Target, a DUF982 domain-containing protein from Nitrobacteraceae (possibly a single domain of it): MGQMQRFEETEASTFTPVSLGYRQMASSLGKKASMSSDPREIRDLLDLAKSWLLLAENEELMASEARSMSARF

Starting binder, a nanobody numbered sequentially along its chain: EVQLVESGGGLVQTGDSLRLSCAASGSLFSIKMMAWFRQAPGKQRELVARVFGVDNTWYADFAKVRFTISRDTAKQTVYLQMSSLRPEDTAVYYCAVVDGDNLYWGQGTQVTVSS

Folding the sequences together gives this model.
């Protein structure tokens, strides 16, 4: 079993234009949630924002692994 | 834990339609989002469309007119209806699912559009 890569601290160098776009969408949803007074709407907006962040984190992981694979050669 | 199986790819002609399917199974908790990505030869994987919940859809600009994403909650299946296919749509299409706080990927299905 190989060593797991840690993603608790994503550096700016691992961000991609695609992942930054997903993070912007998540940020916009968080803003909308902070202006809502409906608990169900707040939950749905934050869940959608989290889904965008998961896609962003996956994109950044793929970019980081590509750099790691390149460095091995 | 979660298994995703894509189907519906194949070789088609310019102008044809295809419907891709992706069935989610295994230890499902709460599917929040289902999505389609694609990766053409020599290009990065790109988001095509996603559905959050039952019907909250989002499409990339290239997909807005020609593609439709939908979800069948009873079957835990997401579809991508592709119309007016063009050679530039040639790619491996991947299903992705957010279940709880985790993201899962399918193995992909090849779509090839010839002129």
């Amino acid at each position: 079993m190989g060593q797991m890569q840690r993603f608790e601290e994503t550096e700016a160098s691992t961000f991609t234009p695609v992942s930054l776009g997903y993070r912007q969408m998540a940020s916009s949803l968080g803003k909308k949630a902070s202006m809502s007074s409906d608990p169900r709407e707040i939950r749905d907006l934050l869940d959608l924002a989290k889904s965008w962040l998961l896609l962003a984190e996956n994109e950044e992981l793929m970019a980081s692994e590509a750099r790691s694979m390149s460095a091995r050669f | 834990e979660v298994q995703l199986v894509e189907s519906g790819g194949g070789l088609v002609q310019t102008g044809d339609s295809l419907r891709l399917s992706c069935a989610a199974s295994g230890s499902l908790f709460s599917i929040k989002m289902m999505a389609w990505f694609r990766q053409a030869p020599g290009k990065q994987r790109e988001l095509v469309a996603r559905v959050f919940g039952v019907d909250n859809t989002w499409y990339a600009d290239f997909a807005k007119v020609r593609f439709t994403i939908s979800r069948d909650t009873a079957k835990q299946t997401v579809y991508l209806q592709m119309s007016s296919l063009r050679p530039e749509d040639t790619a491996v299409y991947y299903c992705a699912v957010v279940d709880g706080d985790n993201l899962y990927w399918g193995q992909g299905t090849q779509v090839t559009v010839s002129s």

The site is a mostly helical surface, where the target's Leu48, Trp52, Leu54 and Leu55 lie among the polar Asp47, Lys50, Ser51 and Asn58, with Tyr22 and Met25 nearby. The nanobody meets it with all three CDR loops and part of its framework. Every structure and outcome here is computed, so the effects on binding are plausible but unmeasured.

## Trial 1: CDR1 and CDR3

With K32R, M33V and V98L, predicted affinity falls sharply. In the starting binder, Lys32 forms a salt bridge with target Asp47, Met33 lies against target Ser51 and Leu55, and Val98 meets target Leu54. The swaps keep charge and hydrophobicity, yet the variant cannot be placed reliably, and the cause is unclear.

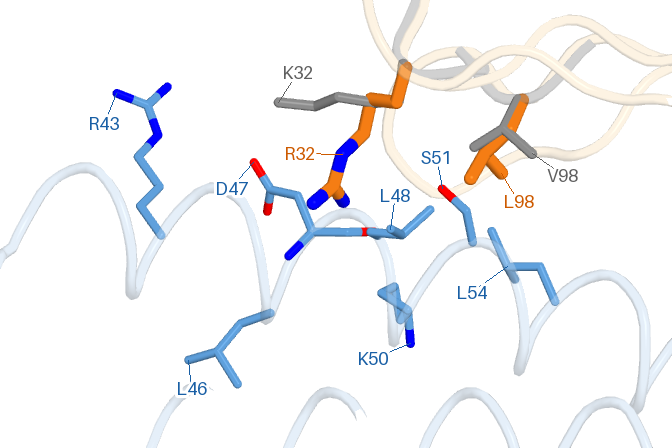
K32R and V98L, overlaid on the earlier pose near target Asp47, Ser51 and Leu54, with old side chains gray, new ones orange and target residues blue. In every panel, a dashed line is a polar contact in that particular model; some don't hold up in repeat predictions, and the text doesn't count them.

## Trial 2: Position 101

D101W makes predicted binding much weaker. The binder's Asp101, in CDR3, only grazes target Lys50 and Leu54. With tryptophan there, no dependable pose emerges, and such light original contacts do little to explain the loss.

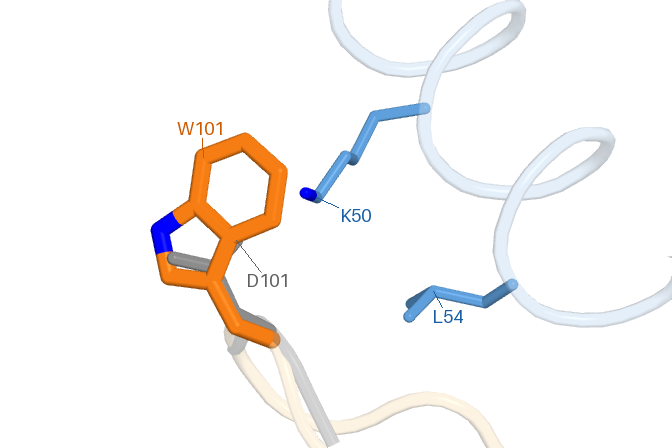
D101W, overlaid on the earlier pose beside target Lys50 and Leu54.

## Trial 3: CDR1 and CDR2

The variant with K32Y, V54I and W58Y is expected to be a far weaker binder. Its position on the target is uncertain. Tyrosine cannot replace binder Lys32's salt bridge, and it offers less surface than binder Trp58, which rests on target Met25 and Trp52. Either could matter, while binder Val54 has no lasting contact to lose.

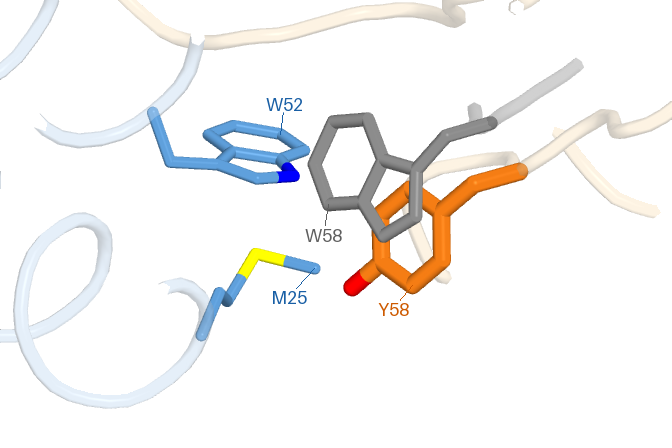
W58Y beside target Met25 and Trp52.

## Trial 4: Positions 52 and 98

Predicted affinity rises with F52H and V98I. In CDR2, His52 keeps the phenylalanine's contacts with target Asp47 and Leu48, and its polar ring adds a hydrogen bond to target Ser51. In CDR3, the larger Ile98 keeps target Leu54 and also reaches Ser51, which binder Met33 leaves. Either swap may be responsible, and both enter the running best.

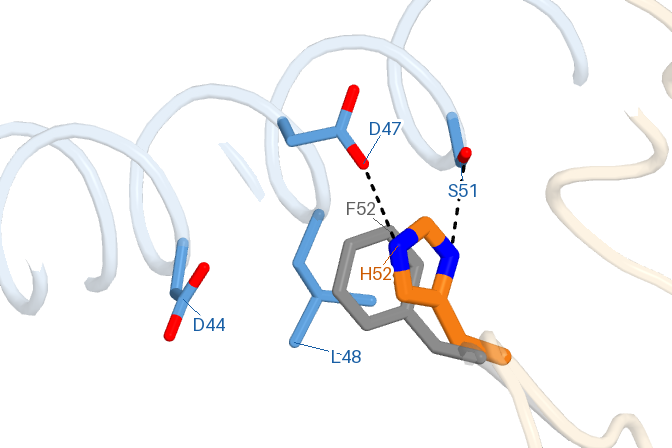
F52H among target Asp47, Leu48 and Ser51.

## Trial 5: Two tyrosines in CDR2

R50Y and H52Y give weaker predicted binding. Binder Tyr50 settles against target Leu48 and Trp52, which the arginine only brushes. Binder Tyr52 still meets target Asp47 and Leu48 but lacks the hydrogen bond to Ser51, and binder Met33 comes off target Leu55. These losses may outweigh the new packing.

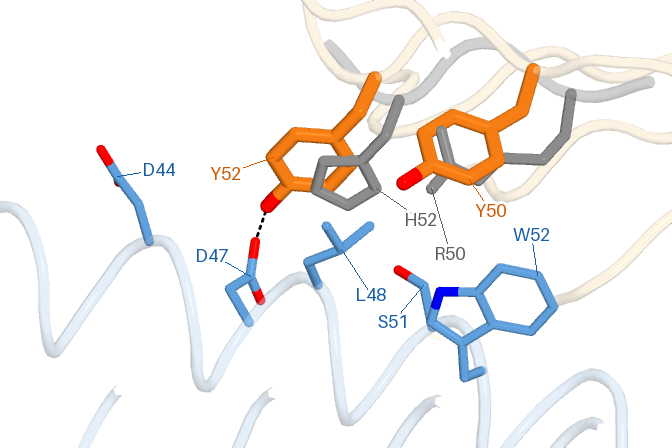
H52Y and R50Y near target Asp47, Leu48, Ser51 and Trp52.

## Trial 6: CDR2 and CDR3

With R50Y, I98N and L103I, predicted affinity falls. Binder Tyr50 again covers target Leu48 and Trp52. Binder Asn98 gives up packing on target Leu54 and hydrogen-bonds to Ser51, while binder His52 loses its own bond to that serine. Binder Ile103 keeps target Leu55 but trades Asn58 for Leu54. New contacts, including a backbone hydrogen bond from binder Gly100 to target Lys50, apparently do not compensate.

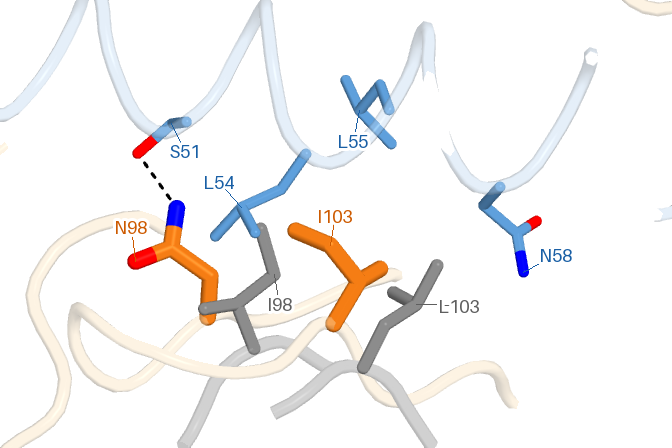
L103I and I98N beside target Ser51, Leu54, Leu55 and Asn58.

## Trial 7: Position 101 on a new background

D101W, now made alongside His52 and Ile98, leaves predicted binding far weaker. Here binder Asp101 forms a salt bridge with target Lys50, and the tryptophan variant finds no convincing pose. Losing the bridge may contribute, but the same swap also fails in trial 2, where there is no bridge.

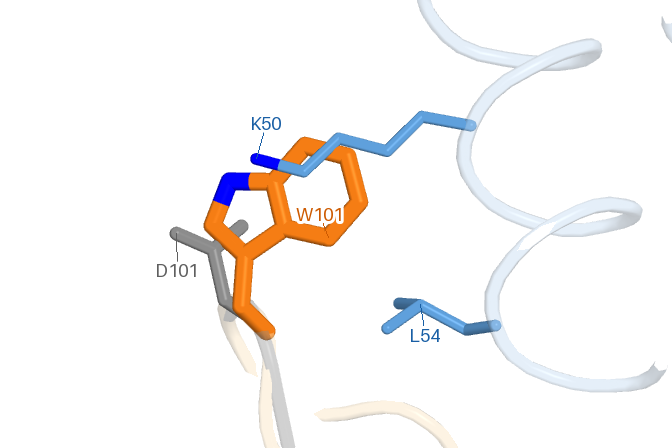
D101W, overlaid on the earlier pose next to target Lys50 and Leu54.

## Trial 8: Positions 50, 101 and 102

R50M, D101W and N102K together are expected to make a stronger binder. Binder Met50 packs against target Trp52, replacing a charged side chain that hardly engages this hydrophobic patch. Binder Trp101 trades the salt bridge for a broad contact across target Asp47, Lys50 and Leu54, while binder Lys102 makes no lasting contact. Since D101W alone fails twice, it seems to need one or both companions, though the contacts do not show why. All three swaps are carried forward.

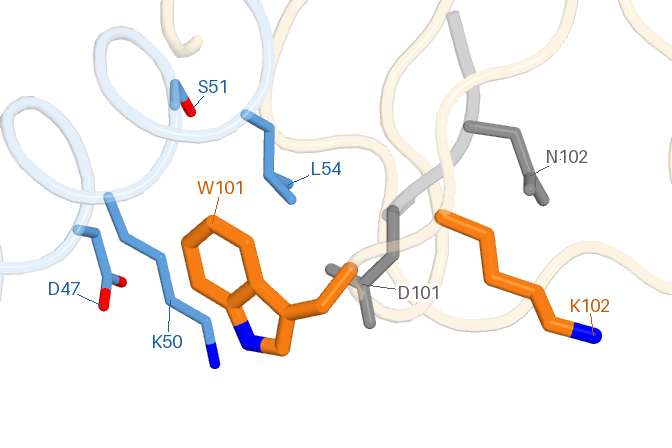
D101W and N102K near target Asp47, Lys50, Ser51 and Leu54.

## Trial 9: Position 58

W58I raises predicted affinity. In the running best, the binder's Trp58 in CDR2 meets only target Trp52, whereas Ile58 meets both Leu48 and Trp52. In the framework, binder Trp105 gains a hydrogen bond to target Asn58 and binder Leu47 leaves target Tyr22. The compact, branched side chain may let the binder seat better on the helix. This lone swap joins the running best.

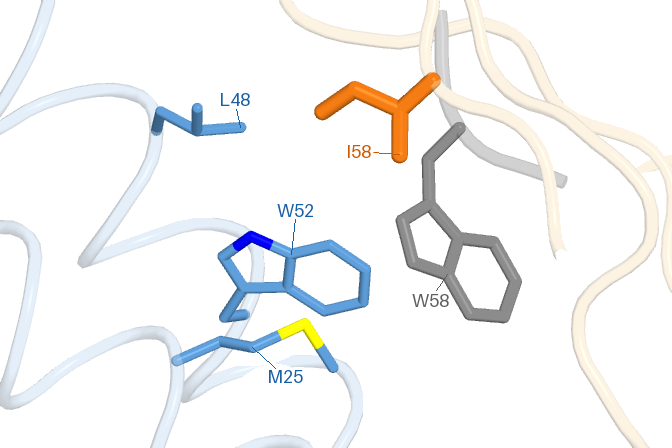
W58I beside target Met25, Leu48 and Trp52.

## Trial 10: Positions 56, 58 and 98

Predicted binding is weaker with N56S, I58L and I98L. Binder Ser56 loses the asparagine's faint touch on target Leu48, and binder Leu58 also leaves Leu48, keeping only Trp52. Binder Leu98 retains target Ser51 and Leu54, but the bridge from binder Lys32 to target Asp47 disappears. Losing that bridge and the cover on Leu48 could account for the decline.

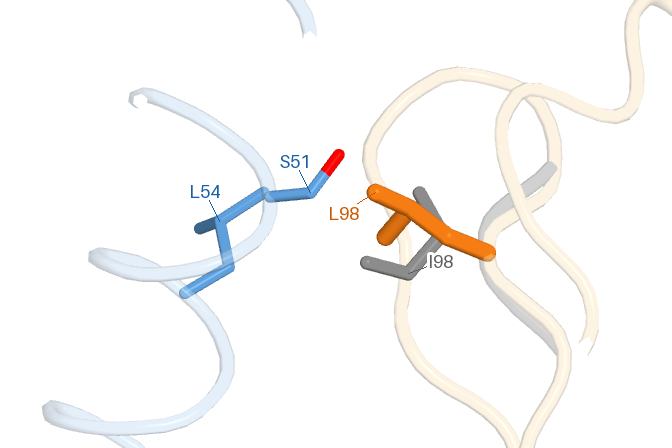
I98L next to target Ser51 and Leu54.

## Trial 11: Position 29

F29S leaves predicted affinity essentially unchanged. Neither phenylalanine nor serine at this CDR1 position holds a contact with the target, which may explain the tolerance. The running best keeps Phe29.

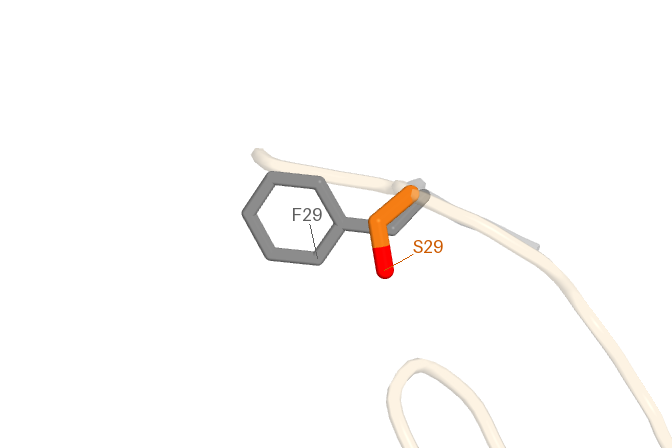
F29S, with no target residue near enough to draw.

## Trial 12: Positions 50, 98 and 101

M50R, I98V and W101V bring a steep fall in predicted affinity. The variant has no trustworthy pose. It puts a charge back where binder Met50 meets target Trp52 and shrinks both CDR3 side chains that cover target Leu54, so lost hydrophobic packing is a likely cause.

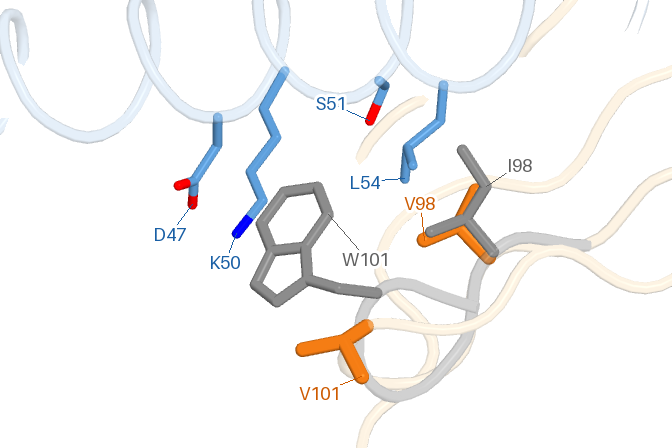
W101V and I98V, overlaid on the earlier pose by target Asp47, Lys50, Ser51 and Leu54.

## Trial 13: Positions 33 and 52

With M33F and H52K, the design is expected to be a much weaker binder. Its placement is unresolved. Binder Met33 only skims target Leu55, but a rigid ring there may not fit. Lysine may also be a poor substitute for binder His52, whose ring sits against target Asp47 and Leu48 while hydrogen-bonding to Ser51.

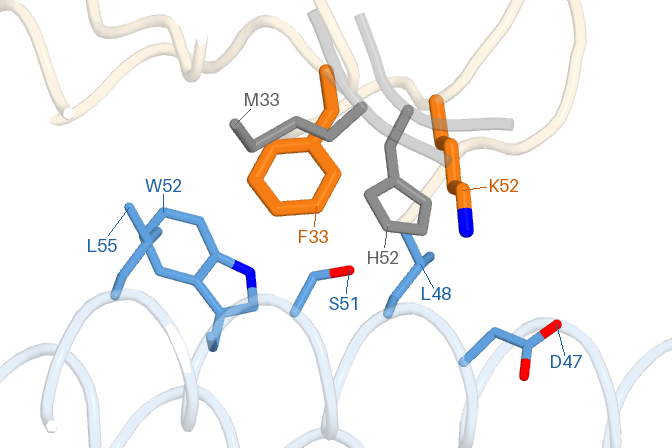
H52K and M33F near target Asp47, Leu48, Ser51 and Leu55.

## Trial 14: Three CDR2 positions

M50N, H52S and N56F make predicted binding far weaker. Binder Asn50 only brushes target Leu48 and Trp52. Binder Ser52 loses the histidine's packing and hydrogen bond, just grazing Leu48. Binder Phe56 gains packing on Leu48, and binder Met33 on target Ser51, but the small polar residues probably leave too much surface unfilled.

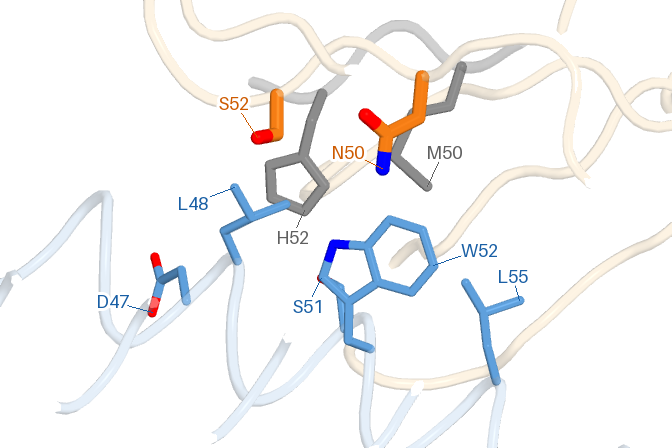
H52S and M50N facing target Asp47, Leu48, Ser51 and Trp52.

## Trial 15: Positions 32, 98 and 101

Predicted affinity falls with K32R, I98V and W101N. Binder Arg32 preserves the bridge to target Asp47, and binder Val98 still meets target Ser51 and Leu54. Binder Asn101, however, touches only target Lys50, giving up Asp47 and Leu54. That is the most visible loss, and added packing from binder Met33, Leu103 and Trp105 does not appear to offset it.

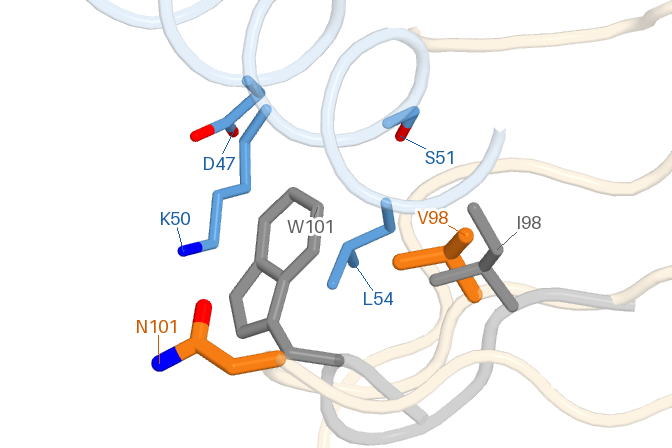
W101N and I98V near target Asp47, Lys50, Ser51 and Leu54.

## Trial 16: Position 103

L103D sharply lowers predicted affinity. The binder's Leu103, in CDR3, lies against target Leu55 and Asn58, and with aspartate no reliable complex emerges. This swap alone is enough, probably because it removes hydrophobic packing and puts a charge against a leucine.

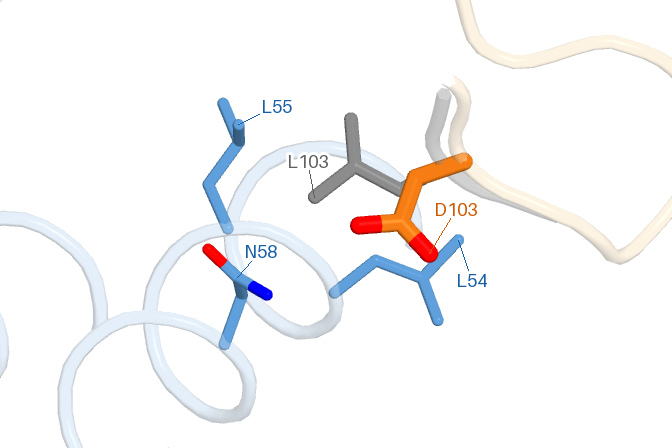
L103D, overlaid on the earlier pose beside target Leu54, Leu55 and Asn58.

## Trial 17: Positions 56, 98 and 103

N56Q, I98F and L103Q are expected to yield a far weaker binder. No clear pose is found. Binder Asn56 has little contact to lose, but Phe98 may crowd target Ser51 and Leu54, and Gln103 brings a polar group to target Leu55.

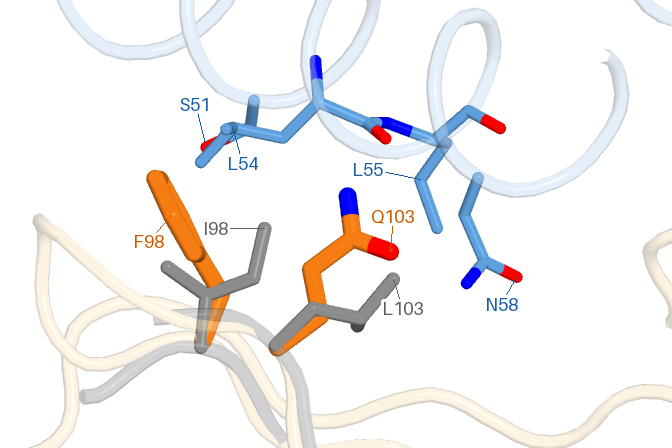
L103Q and I98F, overlaid on the earlier pose near target Ser51, Leu54, Leu55 and Asn58.

## Trial 18: Three CDR3 positions

Predicted binding is much weaker with I98V, W101Y and L103Y. The swaps reshape the binder residues that cover the target helix from Asp47 to Asn58, shrinking two and enlarging the third. The resulting pose is too uncertain to show which matters.

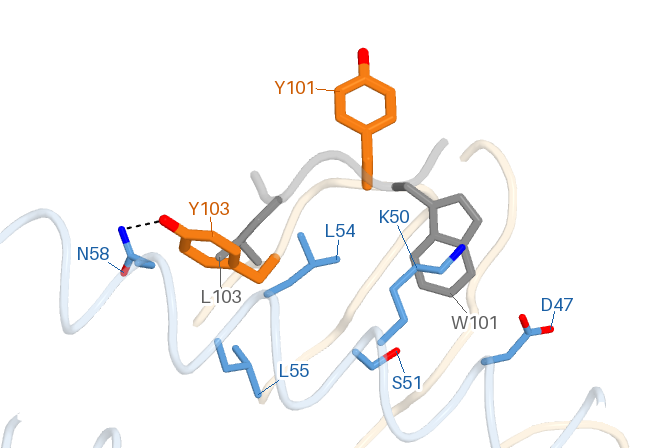
L103Y and W101Y along target Asp47, Lys50, Leu54, Leu55 and Asn58.

## Trial 19: Positions 32 and 103

With K32A and L103V, predicted affinity falls a long way. Binder Ala32 cannot bridge to target Asp47, and binder Trp101 also leaves that residue. Binder Val103 keeps target Asn58 but moves from Leu55 to Leu54, while binder Phe37 shifts from target Leu55 to Tyr22. Binder Ile98 picks up Leu55 and binder Arg45 bridges to target Glu59, suggesting a shifted and less favorable fit.

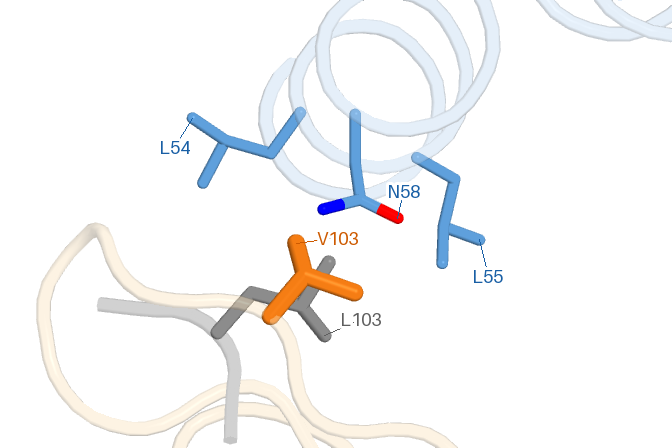
L103V beside target Leu54, Leu55 and Asn58.

## The overall best

The best design comes from trial 9 and carries R50M, F52H, W58I, V98I, D101W and N102K. Its interface is modelled with confidence, and its predicted binding is far stronger than the starting nanobody's.

Final sequence: EVQLVESGGGLVQTGDSLRLSCAASGSLFSIKMMAWFRQAPGKQRELVAMVHGVDNTIYADFAKVRFTISRDTAKQTVYLQMSSLRPEDTAVYYCAVIDGWKLYWGQGTQVTVSS

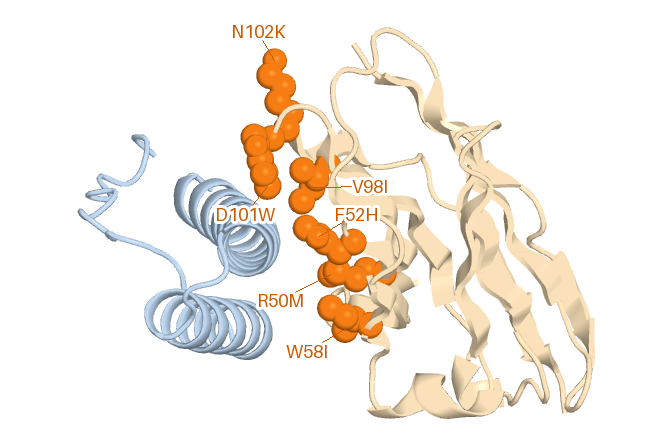
The final complex, with the target pale blue, the binder pale orange and side chains that differ from the start as orange spheres.

## What this target wants

The predictions favor hydrophobic cover along the target helix from Asp47 to Asn58. On the binder, Met50, Ile58 and framework Leu47 surround target Trp52, with Ile58 also reaching Leu48. Binder Ile98 and Trp101 cover target Leu54, while binder Leu103 and Phe37 cover target Leu55. Medium-sized nonpolar side chains suit binder positions 50, 58, 98 and 103. Tryptophan at 101 is favored only in designs that also have Met50 and Lys102.

The favored polar contacts are a salt bridge from a positive side chain at binder position 32 to target Asp47, and hydrogen bonds from binder His52 to target Ser51 and from binder Trp105 to target Asn58. Histidine seems to suit position 52 because it both packs and bonds.

The evidence is cleanest for choosing isoleucine over tryptophan at binder position 58, avoiding aspartate at 103 and not introducing Trp101 by itself. Less certainly, because those swaps come in groups, the predictions argue against removing the charge at 32, replacing His52, shrinking Trp101, or placing polar or aromatic side chains at 50, 98 and 103.